The binder covers a surface of β-strands and adjoining loops on a choice-of-anchor D domain-containing protein from Candidatus Binatus sp. This surface is made largely of small and aliphatic residues, together with several lysines.

The target sequence is: MTPTATPTATTVPVALKVSPHAAKLGKVVLGNDAVGKPKKITIANKSKTTPVTFSSIVASGDFAMVNGCGATLEPKSKCSVSISFKPTTLGARDGTLTIRSNADNSPSSVSLSGIGTQPKK

The starting binder is a nanobody of 120 residues: QVQLQESGGGLVQAGGSLRLSCAASGSIVKFFSMGWYRQAPGKQRELLASIFSSGDTDYADSVKDRFTISRDNAKNTVYLQINSLKPEDTAVYYCNSWTWKGASTSEQYWGQGTQVTVSS

A model of the two together, with the target as the first chain:
């Protein structure tokens, strides 16, 4: 009796690559018009065959985003999210960009940081 | 209440150019970015260009050599110059703004869209 392995379809994990893993938004003066220059986060679908569907992309803390990704990200494709920093208090401010999807390595996260500085007198 | 109104679309021959305008009216809110998206029939809406309150701009790779976003703060108007148009650029073009609403929240406003049709 020969041991027989049933052929198993190889499924490559569906993974997103998110870069950078940390974004420093720099110093921004507190105030109504004080929004620092944006930082771009790239999200790549590393699968050769399987689209990724996003369930949420959310920035926390004093950070907001412009979403350049559609509902789905095609195989081998990439999209971008731009992060802006608007501090609400002085000093170091931290946040997280969280990307939730059907990828096997979901959720993905990017640490966000910036420094709120005082308006000139 | 913010309202965004696009204009400047129309029918154009391949290789041609259009300038799209987006005028903001109503209560002025703090925008951290304004931008342009497009949606062709049966396709997802895609982000083409953004201009941030910092003055920085960003473009989708597919259009960065042909499209230019700019802003006239005095008129509360954002423009998209779209050059070297191709039939695949045919879509409804939407103006969009992102405003800061408070900690951990932001809000989008959308225009009604303007049709761009590129004939071969």
């Amino acid at each position: 009796m020969t041991p027989t392995a049933t052929p198993t379809a190889t499924t490559v994990p569906v993974a997103l690559k998110v870069s950078p893993h940390a974004a420093k938004l720099g110093k921004v003066v507190l105030g109504n018009d004080a929004v620092g220059k944006p930082k771009k986060i790239t999200i790549a679908n590393k699968s050769k065959t399987t689209p990724v569907t996003f369930s949420s992309i959310v920035a926390s803390g004093d950070f907001a985003m412009v979403n350049g990704c559609g509902a789905t990200l095609e195989p081998k494709s990439k999209c971008s999210v731009s992060i802006s920093f608007k501090p609400t208090t002085l000093g170091a401010r931290d946040g997280t960009l969280t990307i939730r999807s059907n990828a096997d390595n979901s959720p993905s996260s990017v640490s966000l940081s910036g420094i709120g500085t005082q308006p000139k007198k | 209440q913010v309202q965004l109104q696009e204009s400047g679309g129309g029918l154009v021959q391949a290789g041609g150019s259009l300038r799209l305008s987006c005028a903001a009216s109503g209560s002025i809110v703090k925008f951290f970015s304004m931008g342009w998206y497009r949606q062709a029939p049966g396709k997802q809406r895609e982000l083409l260009a953004s201009i941030f309150s910092s003055g920085d701009t960003d473009y989708a790779d597919s259009v960065k050599d042909r499209f230019t976003i700019s802003r006239d703060n005095a008129k509360n108007t954002v423009y998209l110059q779209i050059n070297s148009l191709k039939p695949e650029d045919t879509a409804v073009y939407y103006c969009n703004s992102w405003t800061w609403k408070g900690a951990s929240t932001s809000e989008q406003y959308w225009g009604q869209g303007t049709q761009v049709t590129v004939s071969s």

Numbering runs sequentially along each chain and follows no antibody scheme. All structures and outcomes described here are computed predictions that have not been tested in the laboratory.

At the outset, binder F32 (CDR1), F52 (CDR2), W98 and W100 (both CDR3) lie against a patch that includes target P38, A64, V66, S82 and S84. Binder D58 pairs with target K40, while framework residues Y37, Q44 and L47 hold the target segment from N67 to T72. Each step modifies the template, meaning the best design so far, and is judged against it.

In the first step, K30L+W98Y is predicted to strengthen binding. In CDR1, L30 gives up the contact that lysine makes with target N32. Y98 still rests on target V66, adds M65 and forms a hydrogen bond to the backbone of N67. The tyrosine hydroxyl plausibly suits this accessible backbone, although the two edits cannot be credited separately. Both enter the template.

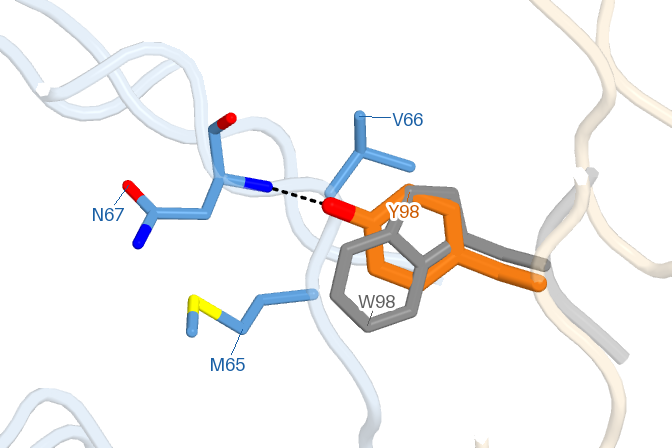
W98Y beside target M65, V66 and N67, with the old side chain in gray, the new one in orange and target residues in blue. Here and below, any dashes link polar atoms that lie close in one sampled model; only those that persist from model to model count as bonds in the text.

Taken on its own, F32W appears to disfavor binding in the model. The indole meets the same target residues as the phenyl ring (A64, M65, V66 and S84), but binder Y98 loses target M65 and binder W100 loses target S84. The larger ring may displace its neighbors, and F32 is retained.

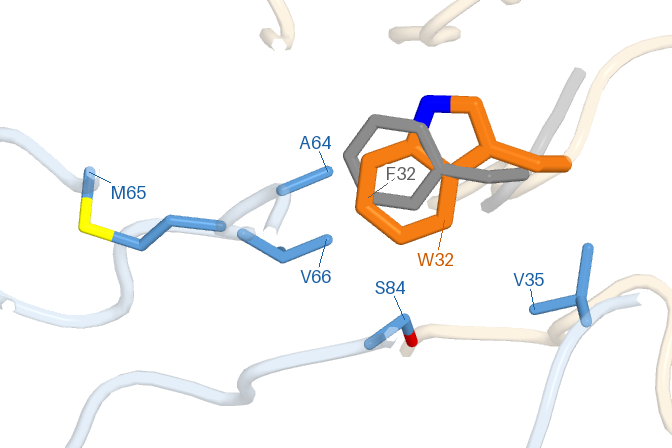
F32W beside target A64, M65, V66 and S84.

In this model, F52E+Y98W leaves the nanobody much worse at binding. In the template, F52 lies against target P38, V66 and S82, and Y98 bonds to the target backbone. The variant cannot be placed reliably, so its contacts are unknown. A carboxylate probably suits this largely nonpolar patch poorly, but either edit could contribute, and neither is kept.

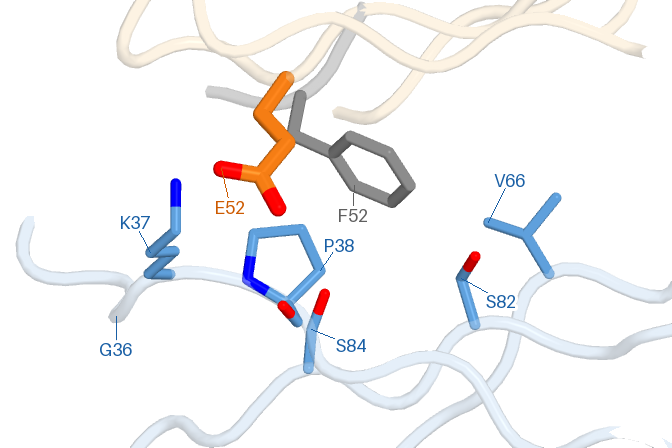
F52E, overlaid on the template's pose, near target P38, V66 and S82.

The next pair, F52I+S104P, yields what is predicted to be a far weaker binder, again with no dependable pose, and is discarded. Isoleucine is hydrophobic but offers target P38 no flat ring, while proline constrains CDR3 where S104 touches target G61. Either change might be responsible.

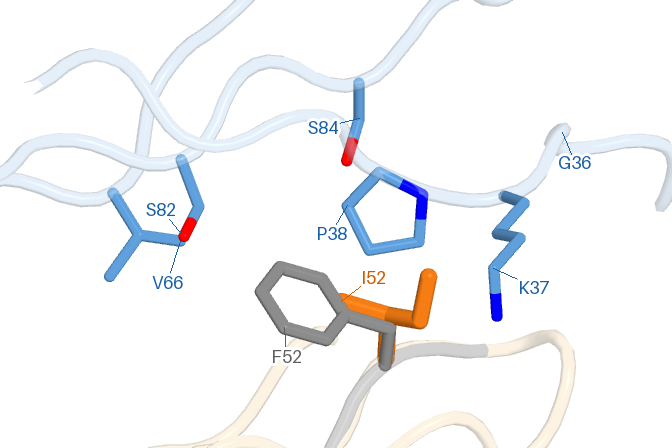
F52I, overlaid on the template's pose, near target P38, V66 and S82.

Given Y59P, the variant is expected to fall short of the template in binding. Neither residue at this CDR2 position makes a lasting target contact, yet binder Y98 and W100 lose target M65 and S84, respectively. Proline may distort the backbone and shift the interface indirectly. Y59 stays.

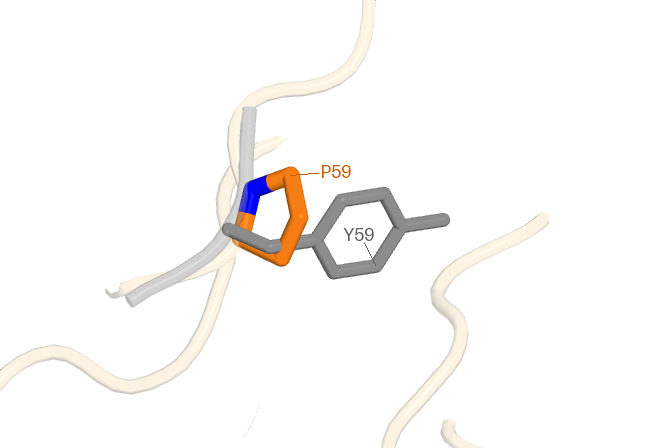
Y59P, with no target residue close enough to be drawn.

The F52T+S106N mutant should, by prediction, bind far less avidly than the template, which is retained. Threonine offers much less surface than F52 presents to target P38, V66 and S82, whereas S106 in CDR3 only grazes target A64 and M65. Loss of the ring is the likelier cause, though the variant's placement is too uncertain to show this.

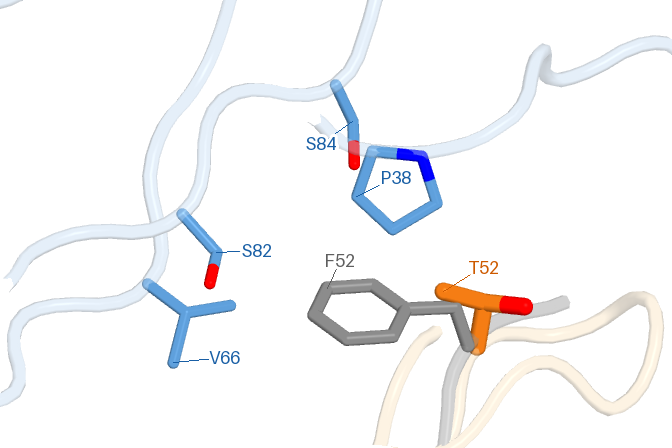
F52T, superposed on the template's pose, near target P38, V66 and S82.

S33F+Y98W strengthens predicted binding. In CDR1, S33 scarcely reaches target V66, whereas F33 packs against it. W98 keeps target V66 but gives up M65 and the bond to N67. Elsewhere, binder S104 gains a hydrogen bond to target D62, binder F32 loses target M65 and V66, and binder F52 also leaves V66. The rings at 33 and 98 seem to take over the covering of this valine, and both edits are carried forward.

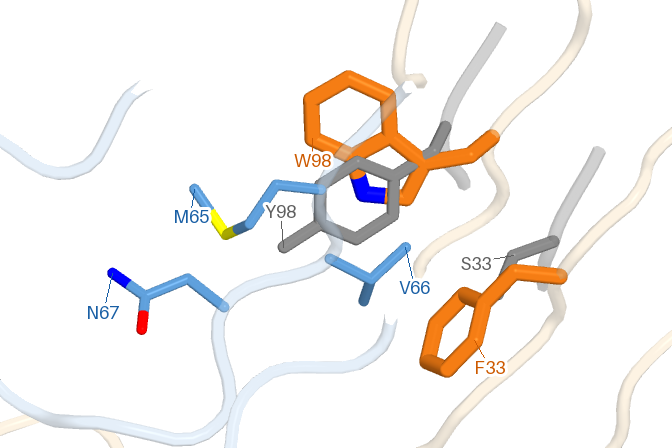
S33F and Y98W beside target M65, V66 and N67.

By itself, S54N appears to disfavor modelled binding strongly and is not adopted. Both side chains at this CDR2 position merely brush the target loop from V35 to P38. Binder S104 loses its bond to target D62, while binder A103 gains target T88. These small shifts do not account for so large a loss.

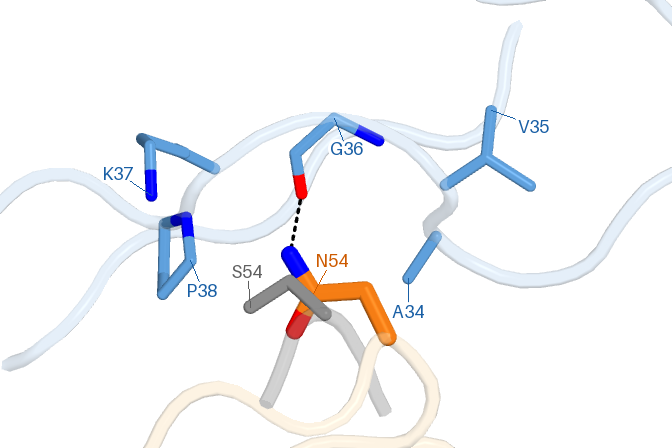
S54N alongside target A34 to P38.

As modelled, S53L+W100V makes the nanobody far poorer at binding, and the template stands. S53 in CDR2 hardly meets target V35, but W100 spans target A64, S84, F85 and K86. No trustworthy pose emerges for the variant. Valine is probably too small to replace the indole, although leucine may also interfere.

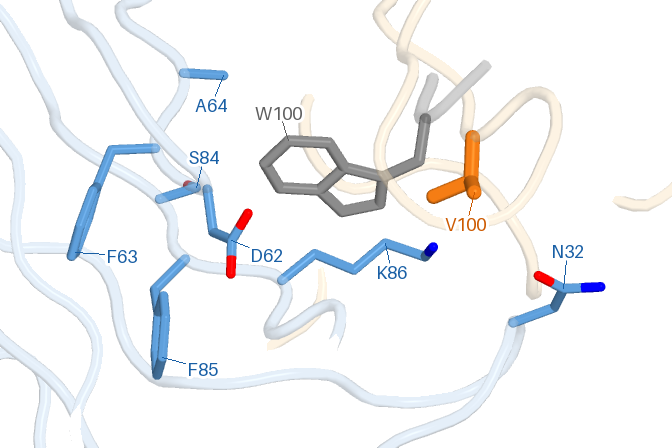
W100V, overlaid on the template's pose, near target A64, S84, F85 and K86.

L30S gives what is computed to be a better binder. L30 only skims target N32, and S30 has no persistent partner, so contacts do not explain the gain. A small polar residue may simply be more comfortable than leucine at the rim of the interface. S30 joins the template.

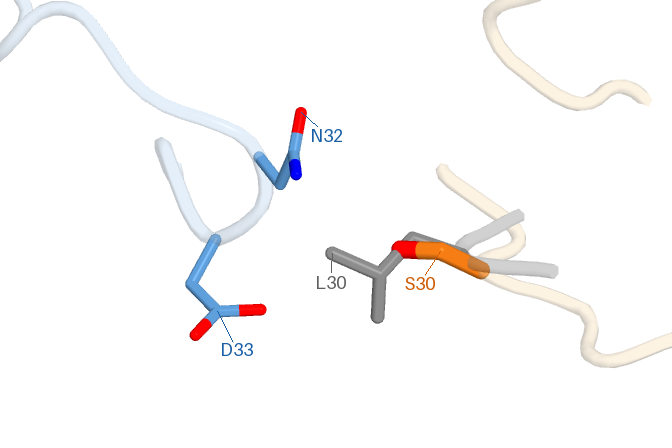
L30S near target N32 and D33.

With S30V+F52S, binding is expected to fall far below that of the template. Position 30 remains without a stable partner, while S52 keeps target P38 but loses S82. This again suggests that the ring is needed to span both, although V30 may share the cost. Neither edit is kept.

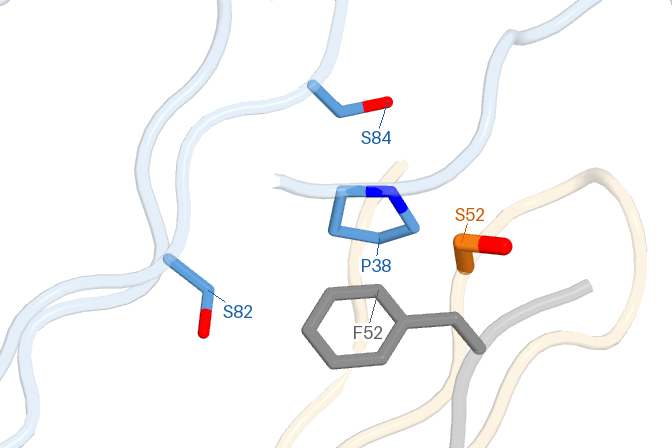
F52S beside target P38, S82 and S84.

The F52Y+S53G mutant is predicted to bind much less avidly than the template and is set aside. Y52 preserves packing with target P38 and S82 and even adds a hydrogen bond to S82, while position 53 trades a glancing contact with target V35 for one with A34. Burying the hydroxyl may cost more than the bond returns, or glycine may loosen CDR2.

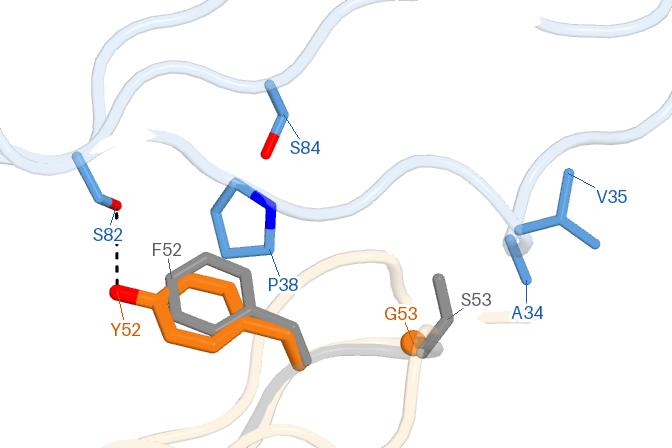
F52Y and S53G near target A34, V35, P38 and S82.

F32Y greatly weakens computed binding. Tyrosine contacts target A64 and S84 just as phenylalanine does, but binder W100 loses target S84, as it does with F32W. The site may have little room for anything larger than phenylalanine, which remains in the template.

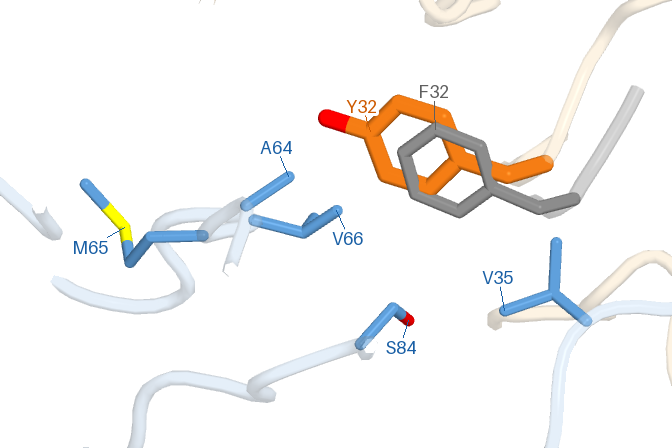
F32Y beside target A64, M65, V66 and S84.

Taken together, the edits S30I+D58S appear strongly unfavorable to predicted binding, and both are dropped. I30 gains only a marginal contact with target D33, while S58 in CDR2 forfeits both the packing and the salt bridge with target K40. Binder W100 also loses target F85, and binder A103 gains target T88. The missing charge pair is the most plausible cause, though it is not isolated here.

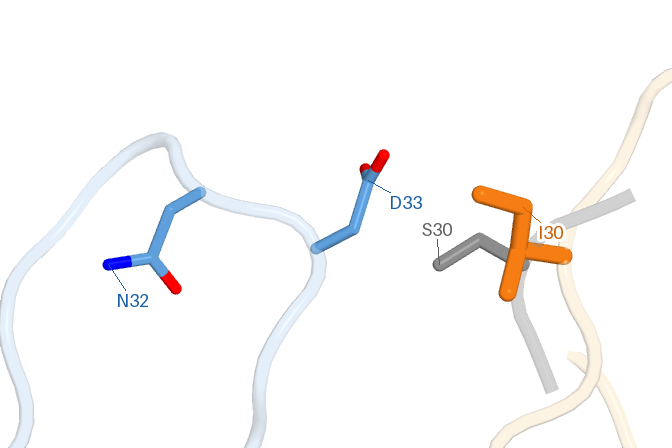
S30I near target N32 and D33.

In the model, S54L+S104Y leaves the nanobody worse at binding and is not retained. Where the serines barely reach the target, L54 now presses on target G36 and Y104 on target T88, and binder F32 adds target V35. The added contacts do not explain the decline, though bulkier side chains may strain the loops.

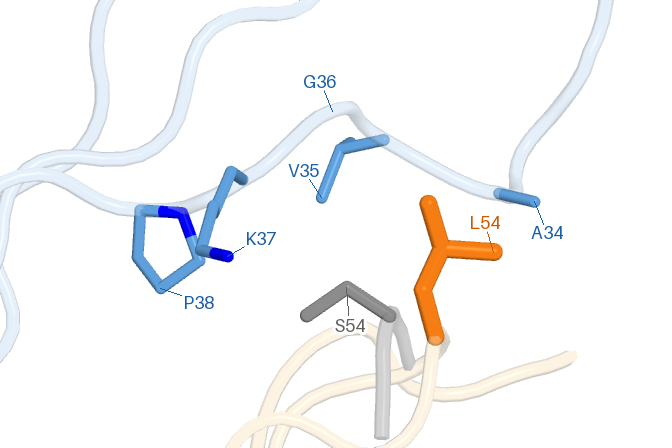
S54L alongside target A34 to P38.

The best design overall is the template established by L30S. Because position 98 returns to tryptophan, it differs from the starting nanobody only by K30S+S33F, yet it is predicted to bind far better, with a confidently modelled interface.

Its sequence is: QVQLQESGGGLVQAGGSLRLSCAASGSIVSFFFMGWYRQAPGKQRELLASIFSSGDTDYADSVKDRFTISRDNAKNTVYLQINSLKPEDTAVYYCNSWTWKGASTSEQYWGQGTQVTVSS

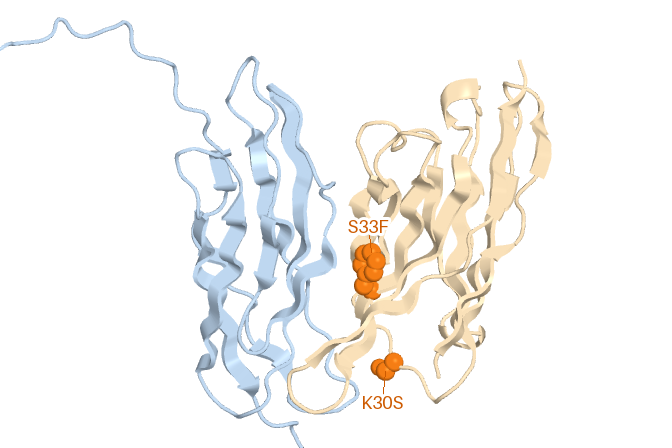
The final complex, with the target in pale blue, the binder in pale orange and the side chains changed by K30S+S33F as orange spheres.

The predictions favor a binder that covers this surface with aromatic side chains: F32 on target A64 and S84, F33 and W98 on target V66, F52 on target P38 and S82, and W100 across target A64 and S84 to K86. Beside these rings, the acidic binder residues D56 and D58 pair with target K37 and K40. Framework Y37 and Q44 bond to the target backbone and L47 rests on target G68, although these three and D56 are never varied. At the rim, serine is preferred to leucine at binder position 30.

The predictions argue against enlarging binder F32 or S54 and against proline at position 59. Every variant that replaces binder F52, D58 or W100 also fares much worse, though always alongside a second edit. An extra contact or hydrogen bond is not enough to improve predicted binding, and the favored designs keep the fit of the aromatic core and its neighboring salt bridge to target K40.